# Mutating a nanobody against a Flavobacteriaceae histidine kinase

The starting design is a 117-residue nanobody that sits against a mostly helical surface of a histidine kinase from Flavobacteriaceae, using all three CDR loops and part of its framework. All structures and binding effects here are computed from modelled interfaces, not measured.

Target sequence: MTEQPNLSYIHQLSGGDKNFEEKLLIVLKHELPEEITQYRKNLKKKEFDAASSNIHKIKHKISILGLEKSYKVAEAYEDELREGNDDRAREFEEILRTMLAFIQQT

Starting nanobody: EVQLVESGGGLVQPGGSLTLSCAASGFIFDIYLVAWYRQAPGKKRELVAFILQSGSTFYMDSVKGRFTISRDNAKNSVYLQMNSLRAEDTAVYYCAAPGKKPPGGSWGQGTLVTVSS

The two are predicted to dock like this:
Amino acid sequence: MTEQPNLSYIHQLSGGDKNFEEKLLIVLKHELPEEITQYRKNLKKKEFDAASSNIHKIKHKISILGLEKSYKVAEAYEDELREGNDDRAREFEEILRTMLAFIQQT
Amino acid sequence: EVQLVESGGGLVQPGGSLTLSCAASGFIFDIYLVAWYRQAPGKKRELVAFILQSGSTFYMDSVKGRFTISRDNAKNSVYLQMNSLRAEDTAVYYCAAPGKKPPGGSWGQGTLVTVSS
Repeated sequence: MTEQPNLSYIHQLSGGDKNFEEKLLIVLKHELPEEITQYRKNLKKKEFDAASSNIHKIKHKISILGLEKSYKVAEAYEDELREGNDDRAREFEEILRTMLAFIQQT
Repeated sequence: EVQLVESGGGLVQPGGSLTLSCAASGFIFDIYLVAWYRQAPGKKRELVAFILQSGSTFYMDSVKGRFTISRDNAKNSVYLQMNSLRAEDTAVYYCAAPGKKPPGGSWGQGTLVTVSS
């Protein structure tokens, strides 16, 4: 089962107003890559509290892109990292790659 | 689960001002995005403005320059300052925060703004 990013949340948020959808997507396209870059840096350095804080910001974008199951993974991973457990790192990286591919094509 | 409650609506004259409040219940320090919507009688609900956690804001063109959205994290609230009100601003106003629940969540009662001479 592969959950895919989608625009249904953004569409509901905008009430169908394409201009507001486009403006929100522009913000997501600018913010998400930077947040992911900081997360990857912090994880590589094993700065787990900082990486967890990066996930906290990223998870909101996971939710906005309609990724309900991935949001639950991010919530769990955020908490686990603060306790020093990075077991979900590979799973989370796949979520990040999927999001980046989607916003580049959108 | 986050609940958002609107308040501050009322009857104002054209050209008047009103401040709407959107108060979050529970512990929310970190509402990433809060949006105000409005729905006039017989019309679809439309997005008015939103504010991101970063402080970045967006306004529909018809309210730009007249409405200001702001957030106060200490009070767990978002405000919509409405100036230079016009008859066409008459609507029920709603706030929402996409995240775990909205917009799939239940819309509240909203707060009615009536602009009339």

Residues are numbered sequentially along each chain, not by an antibody scheme. The binder's Leu33, Leu47, Phe50, Leu52, Phe58 and Met60 cover a hydrophobic patch formed by target Leu13, Phe20, Leu24 and Val27. CDR1 meets target His56 and His60, while CDR3 lies against target Tyr9, Gln12, Leu13 and Ser63. Each candidate mutates the parent sequence, meaning the best nanobody so far.

Binder Leu33 rests on target Leu13 and Leu24, and binder Pro102 grazes target Tyr9. Do Leu33 to Ile and Pro102 to Phe make a better, worse or equivalent binder?

Result: Equivalent, by prediction. The pose shifts, Ile33 adds target Phe20 and Phe102 reaches target Leu13, but the extra hydrophobic contact brings no evident gain. The parent sequence stays.

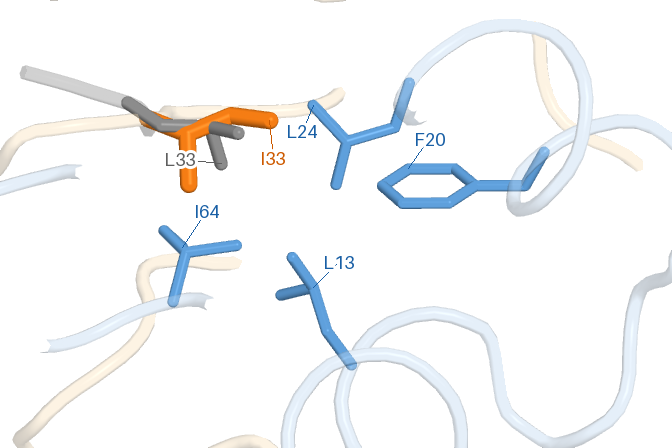
Leu33 to Ile, with the old side chain gray, the new one orange, and target Leu13, Phe20, Leu24 and Ile64 blue. Here and below, any dashes link polar atoms that lie close in one sampled model; only those that persist from model to model count as bonds in the text.

In CDR3, Lys100 brushes target Tyr9, Ser63 and Tyr71, while Pro102 only skims that Tyr9. If we introduce Lys100 to Arg and Pro102 to Gly, should the binder improve?

Result: No, expect no meaningful change. Neither new residue keeps a steady hold on the target, and the faint original contacts probably contribute little.

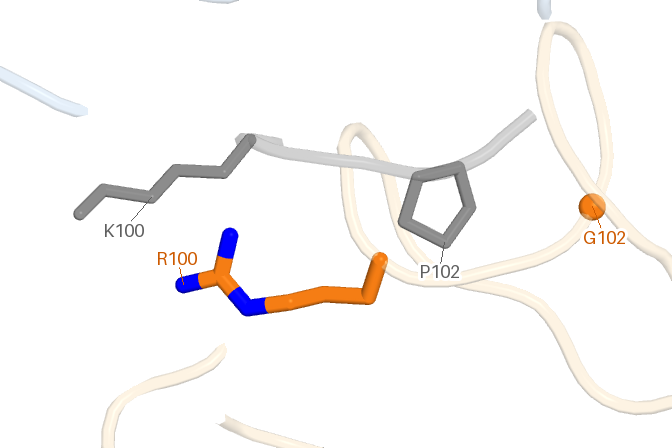
Lys100 to Arg and Pro102 to Gly, with the old binder overlaid on the new pose and no target residue close enough to draw.

Leu52 in CDR2 leans on target Val27. Would Leu52 to Phe disrupt binding?

Result: No, predicted binding looks undisturbed. The ring spreads across target Lys23, Leu24 and Val27, suggesting that there is room for a larger hydrophobic group but no need for one.

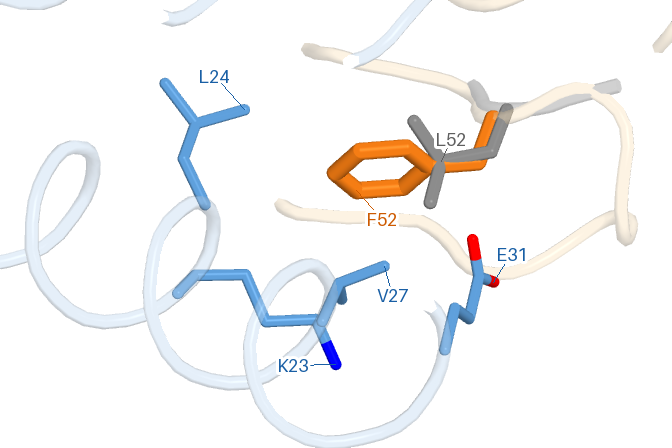
Leu52 to Phe beside target Lys23, Leu24, Val27 and Glu31.

Binder Asp30 hydrogen bonds to target His56 and, through its backbone, His60. Binder Pro98 touches target Leu13. What is the predicted effect of Asp30 to Ser with Pro98 to Ala?

Result: None. The pose shifts, Ser30 loses steady contact, and Ala98 meets target Tyr9 and Leu13. Either the aspartate's bonds are dispensable or other changes offset their loss.

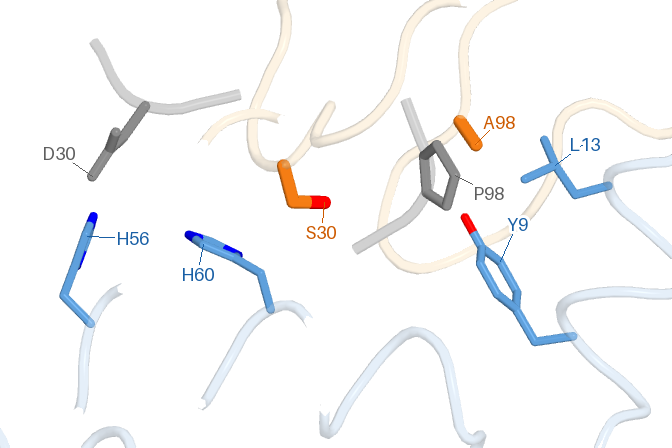
Asp30 to Ser and Pro98 to Ala, with target Tyr9, Leu13, His56 and His60.

Binder Pro103 lies against target Tyr9 and Gln12, next to the loosely engaged Pro102. Is a candidate with Pro102 to Glu and Pro103 to Phe worse than the parent sequence?

Result: No, it is predicted to be equivalent. Phe103 moves over to target Ser63, Glu68 and Tyr71, and binder Lys100 forms a salt bridge with that glutamate. Glu102 puts a negative charge near it too, which may cancel any benefit.

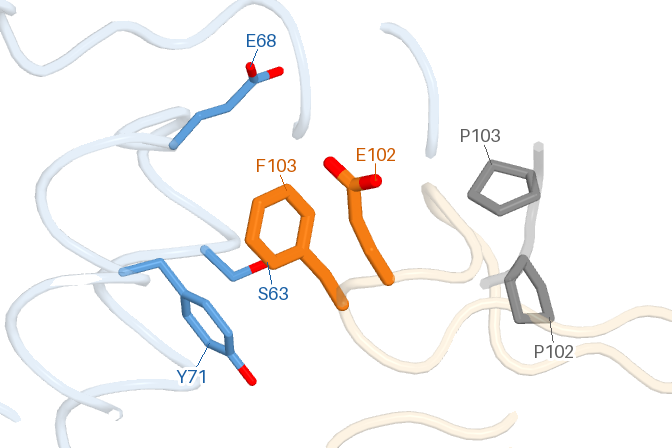
Pro102 to Glu and Pro103 to Phe near target Ser63, Glu68 and Tyr71, with the old binder overlaid on the new pose.

The backbone of binder Gly99 hydrogen bonds to target Tyr9 and Ser63. Is Gly99 to Gln better, worse or equivalent?

Result: Equivalent in the model. Gln99 gives up those bonds and settles against target His60, apparently an even trade.

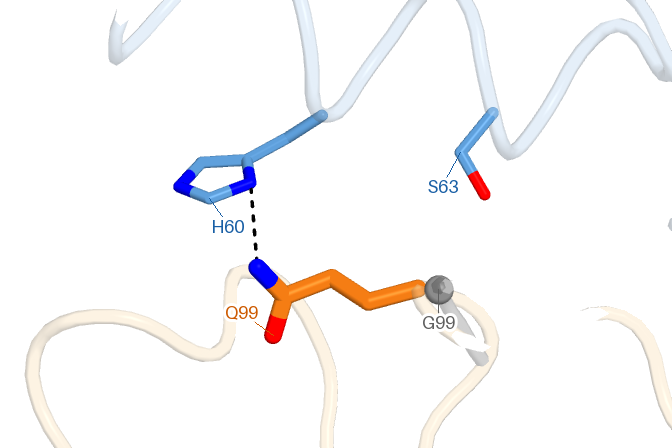
Gly99 to Gln with target His60 and Ser63.

Binder Leu52 contacts target Val27, and binder Pro103 contacts target Tyr9 and Gln12. Should we expect Leu52 to Phe with Pro103 to Ile to help?

Result: No, expect much the same binding. Phe52 covers target Leu24 and Val27, while Ile103 switches to target Leu13. The parent sequence is still the starting design.

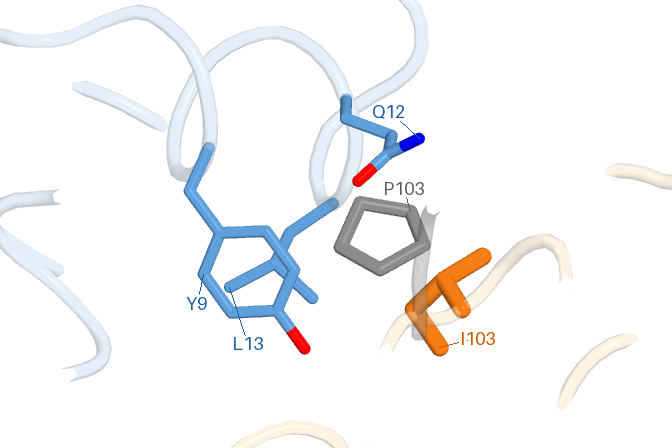
Pro103 to Ile with target Tyr9, Gln12 and Leu13.

Binder Lys100 makes only glancing contact with target Tyr9, Ser63 and Tyr71. Would Lys100 to Pro disrupt binding?

Result: No, it enhances predicted binding. Pro100 nestles against target Tyr71, and binder Pro98 gains contact with target Tyr9. Proline offers a compact nonpolar ring and restricts the backbone, so it may steady CDR3 in a way that flexible lysine and arginine do not. The mutation joins the parent sequence.

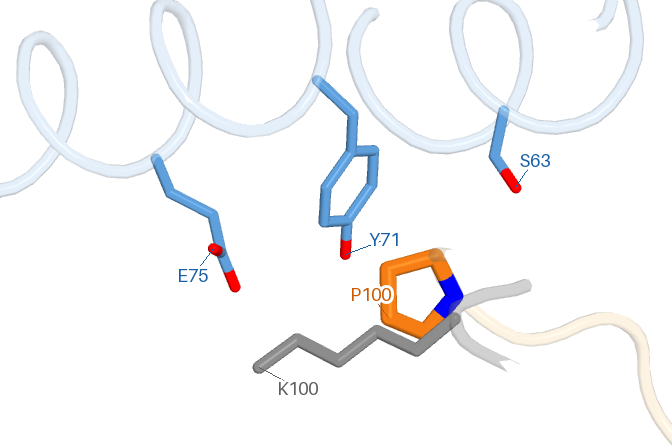
Lys100 to Pro with target Ser63, Tyr71 and Glu75.

In this parent sequence, Leu33 sits on target Leu24. What verdict describes the predicted consequence of Leu33 to Asn?

Result: Improvement. The gain is large, although Asn33 itself only grazes target His60 and Ile64. Binder Ser56 replaces Tyr32 as the hydrogen bond partner of target Glu31, binder Phe50 reaches target Leu13, and binder Asp30 forms a salt bridge with target Lys59. Some packing on target Val27 and Ile64 is lost. A small, neutral polar residue may let its neighbours seat better. Asn33 is carried forward.

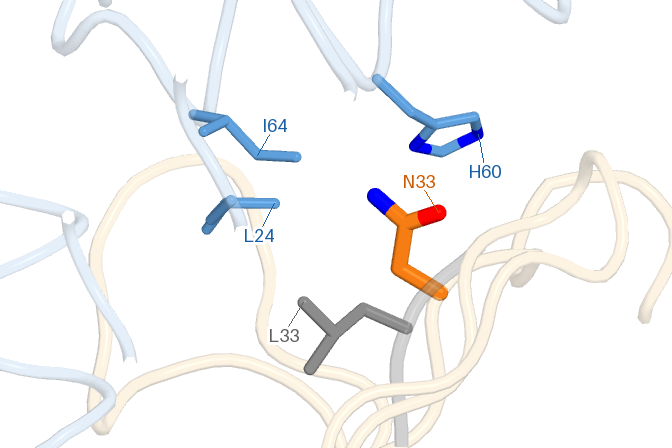
Leu33 to Asn with target Leu24, His60 and Ile64.

Binder Lys101 lies against target Glu68, and binder Pro103 now just brushes target Gln12. Do Lys101 to Glu and Pro103 to Phe make a worse binder?

Result: No, the prediction is about level. Phe103 rests on target Gln12, while Glu101 faces the like charge of target Glu68. The two effects could be cancelling, and the pair is not kept.

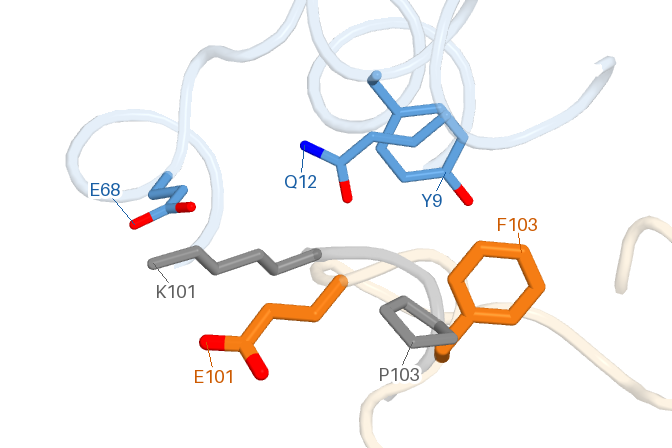
Lys101 to Glu and Pro103 to Phe with target Tyr9, Gln12 and Glu68.

Binder Asn33 lightly touches target His60 and Ile64. Does Asn33 to Asp give a better, worse or equivalent binder?

Result: A far worse binder, by prediction. Asp33 keeps the same light contacts, but binder Pro102 lets go of target Tyr9 and Gln12, and the salt bridge to target Lys59 disappears. The two side chains are nearly the same shape, so the likely cost is placing a charge where the interface limits access to water.

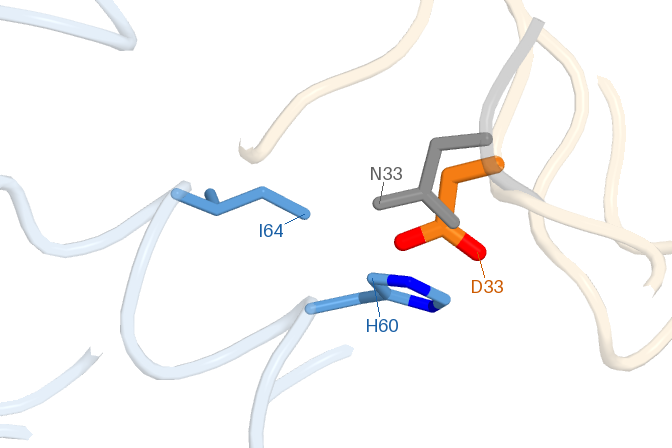
Asn33 to Asp with target His60 and Ile64.

Binder Gly99 holds a backbone hydrogen bond to target Tyr9. If we introduce Gly99 to Tyr, should binding improve?

Result: No, expect no real change. Tyr99 lies against target Tyr71, and the backbone of binder Pro98 takes over the bond to target Tyr9. The salt bridge to target Lys59 goes here too, which suggests it matters little.

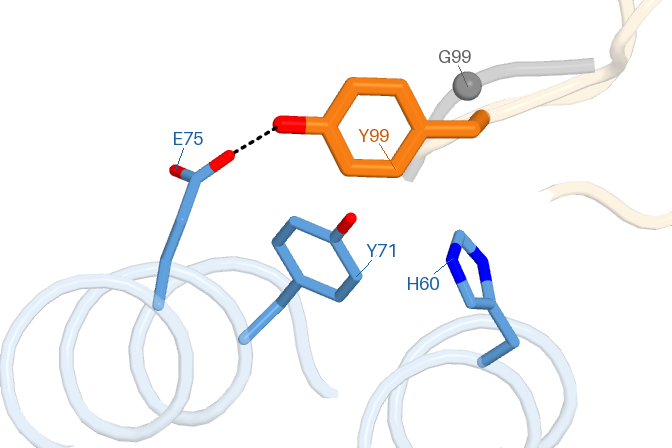
Gly99 to Tyr with target His60, Tyr71 and Glu75.

Binder Gly99 bonds to target Tyr9, and binder Pro102 now presses on both that tyrosine and target Gln12. Would Gly99 to Arg with Pro102 to Gly disrupt binding?

Result: No, modelled binding holds. Both new residues make only faint contact, but binder Pro103 moves onto target Tyr9, Gln12 and Leu13, probably compensating.

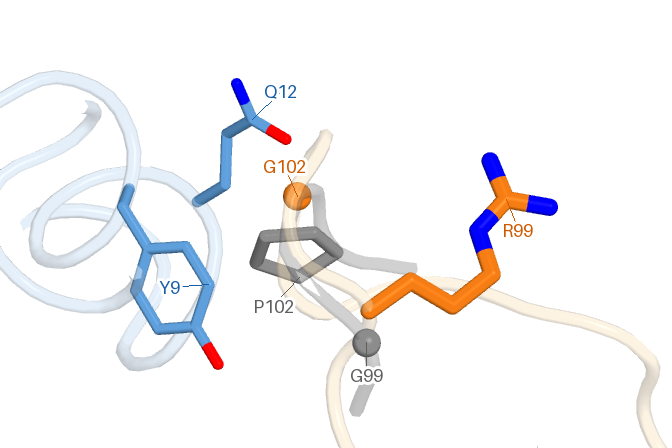
Gly99 to Arg and Pro102 to Gly with target Tyr9 and Gln12.

Binder Asn33 still hardly reaches target His60 and Ile64. What does Asn33 to Tyr do to predicted binding?

Result: Decline. The drop is large, even though Tyr33 hydrogen bonds to target Tyr9 and packs against it and Leu13. Binder Met60 loses target Asp17 and Phe20, so the bulky ring may make its own contacts at the expense of the wider fit.

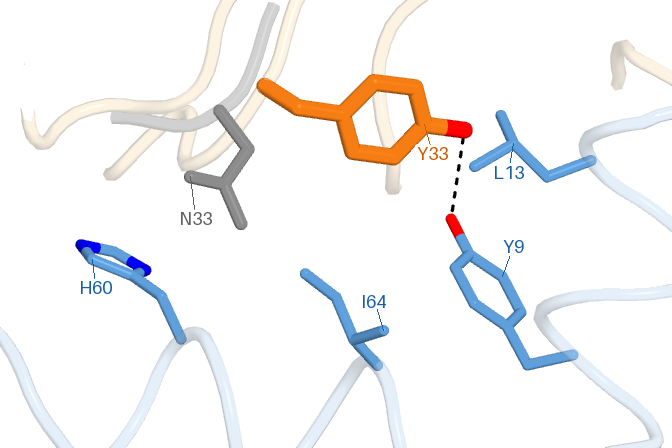
Asn33 to Tyr with target Tyr9, Leu13, His60 and Ile64.

Binder Pro98 now skims target Tyr9 and Leu13. Is Pro98 to Val worse than the parent sequence?

Result: No, it is computed to be equivalent. Val98 sits more firmly on both residues and the backbone of binder Gly99 bonds to target Ser63, yet neither change yields a clear gain.

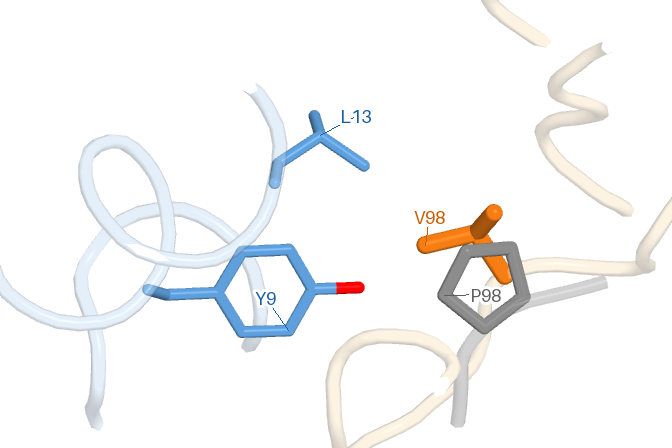
Pro98 to Val with target Tyr9 and Leu13.

Binder Pro98 remains loosely placed by target Tyr9 and Leu13, as does binder Pro103 by target Gln12. Is Pro98 to Ala with Pro103 to Phe better, worse or equivalent?

Result: A better predicted binder. The Ala98 backbone hydrogen bonds to target Tyr9, and Phe103 rests on target Gln12. Binder Pro102 adds target Leu13, and the backbone of binder Ile31 bonds to target His60. Replacing two prolines may let CDR3 settle closer. Both mutations appear earlier in neutral candidates and neither is tested alone, so the credit goes to the pair, which enters the parent sequence.

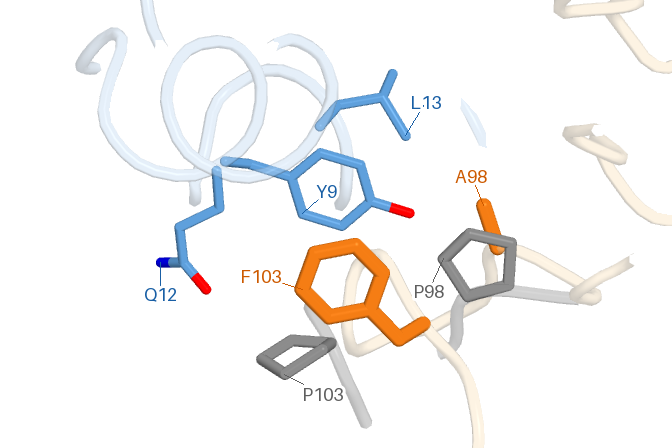
Pro98 to Ala and Pro103 to Phe with target Tyr9, Gln12 and Leu13.

Binder Ile31 has that backbone bond to target His60, while Phe58 in CDR2 spans target Phe20, Lys23, Leu24 and Val27. Should Ile31 to Asp with Phe58 to Tyr improve the binder?

Result: No, expect a steep decline. Asp31 bonds to target His56 instead, Tyr58 loses target Leu24, and framework contacts with target Ser14 and Asp17 fall away. Both mutations add polarity, and this candidate cannot separate their effects.

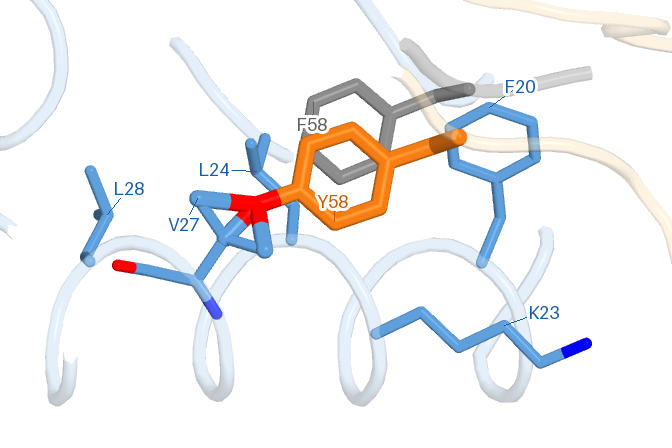
Phe58 to Tyr with target Phe20, Lys23, Leu24, Val27 and Leu28.

The parent sequence keeps Phe58 across target Phe20, Lys23, Leu24 and Val27. Would Phe58 to Tyr alone disrupt binding?

Result: Yes, predicted binding is badly disrupted. Tyr58 retains only target Phe20, and the contacts around target His60 rearrange. The added hydroxyl probably fits poorly on this largely nonpolar surface and displaces the ring.

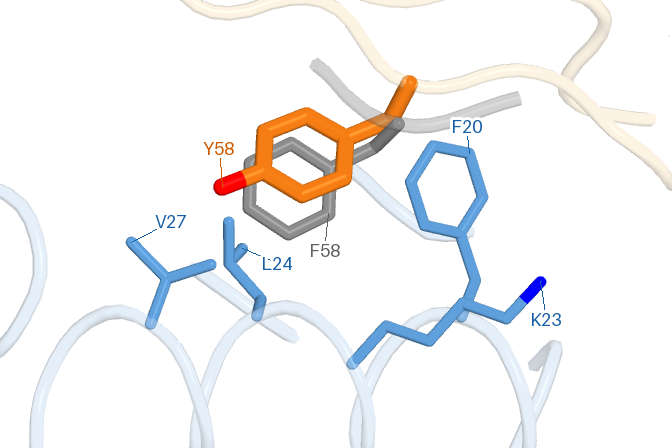
Phe58 to Tyr with target Phe20, Lys23, Leu24 and Val27.

Binder Ile31 engages target His60 through its backbone. Is Ile31 to Asp alone worse than the parent sequence?

Result: Yes, it is predicted to be worse, though less so than Phe58 to Tyr. Asp31 keeps the backbone bond and touches target His56, but binder Ala98 loses its bond to target Tyr9, and binder Lys101 its salt bridge with target Glu68. The local contacts do not explain these losses in CDR3.

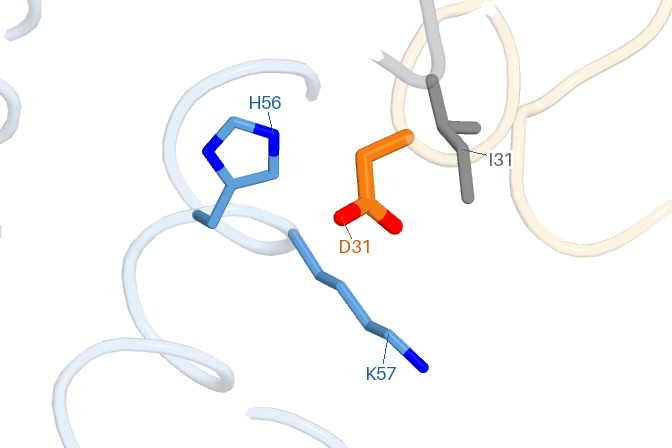
Ile31 to Asp with target His56 and Lys57.

The best design carries Leu33 to Asn, Pro98 to Ala, Lys100 to Pro and Pro103 to Phe. It is predicted to bind far better than the starting design, with a confidently modelled interface.

Final nanobody: EVQLVESGGGLVQPGGSLTLSCAASGFIFDIYNVAWYRQAPGKKRELVAFILQSGSTFYMDSVKGRFTISRDNAKNSVYLQMNSLRAEDTAVYYCAAAGPKPFGGSWGQGTLVTVSS

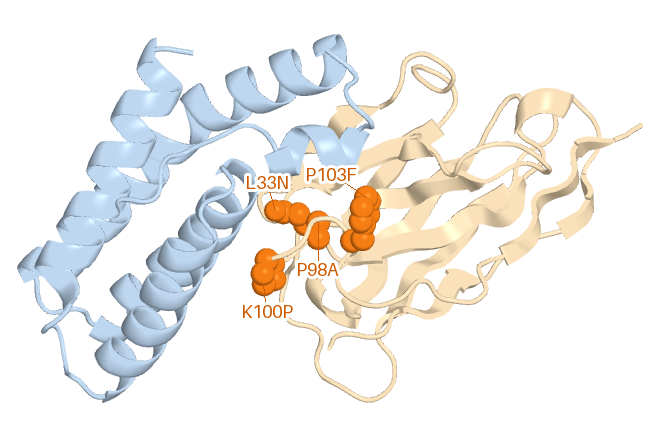
The final complex, with the target pale blue, the binder pale orange and the mutated side chains as orange spheres.

Against this target, the predictions favor hydrophobic cover over its Leu13, Phe20, Leu24 and Val27, supplied by binder Leu47, Phe50, Leu52, Phe58 and Met60. Binder position 52 accepts leucine or phenylalanine, whereas position 58 strongly prefers phenylalanine to tyrosine. At position 33, small, neutral asparagine does best of the residues tried. Polar contacts border the patch, with binder Ser54 and Ser56 bonding to target Glu31 and the binder's Ile31 backbone to target His60.

In CDR3, the predictions favor Pro100 against target Tyr71, and Ala98 together with Phe103 along target Tyr9 and Gln12. Binder positions 99 and 102 appear tolerant. The changes they argue against are aspartate at binder positions 31 or 33 and tyrosine at 33 or 58. Extra contact at a mutated residue often brings no predicted gain, so a mutation is best judged by how the whole interface settles around it.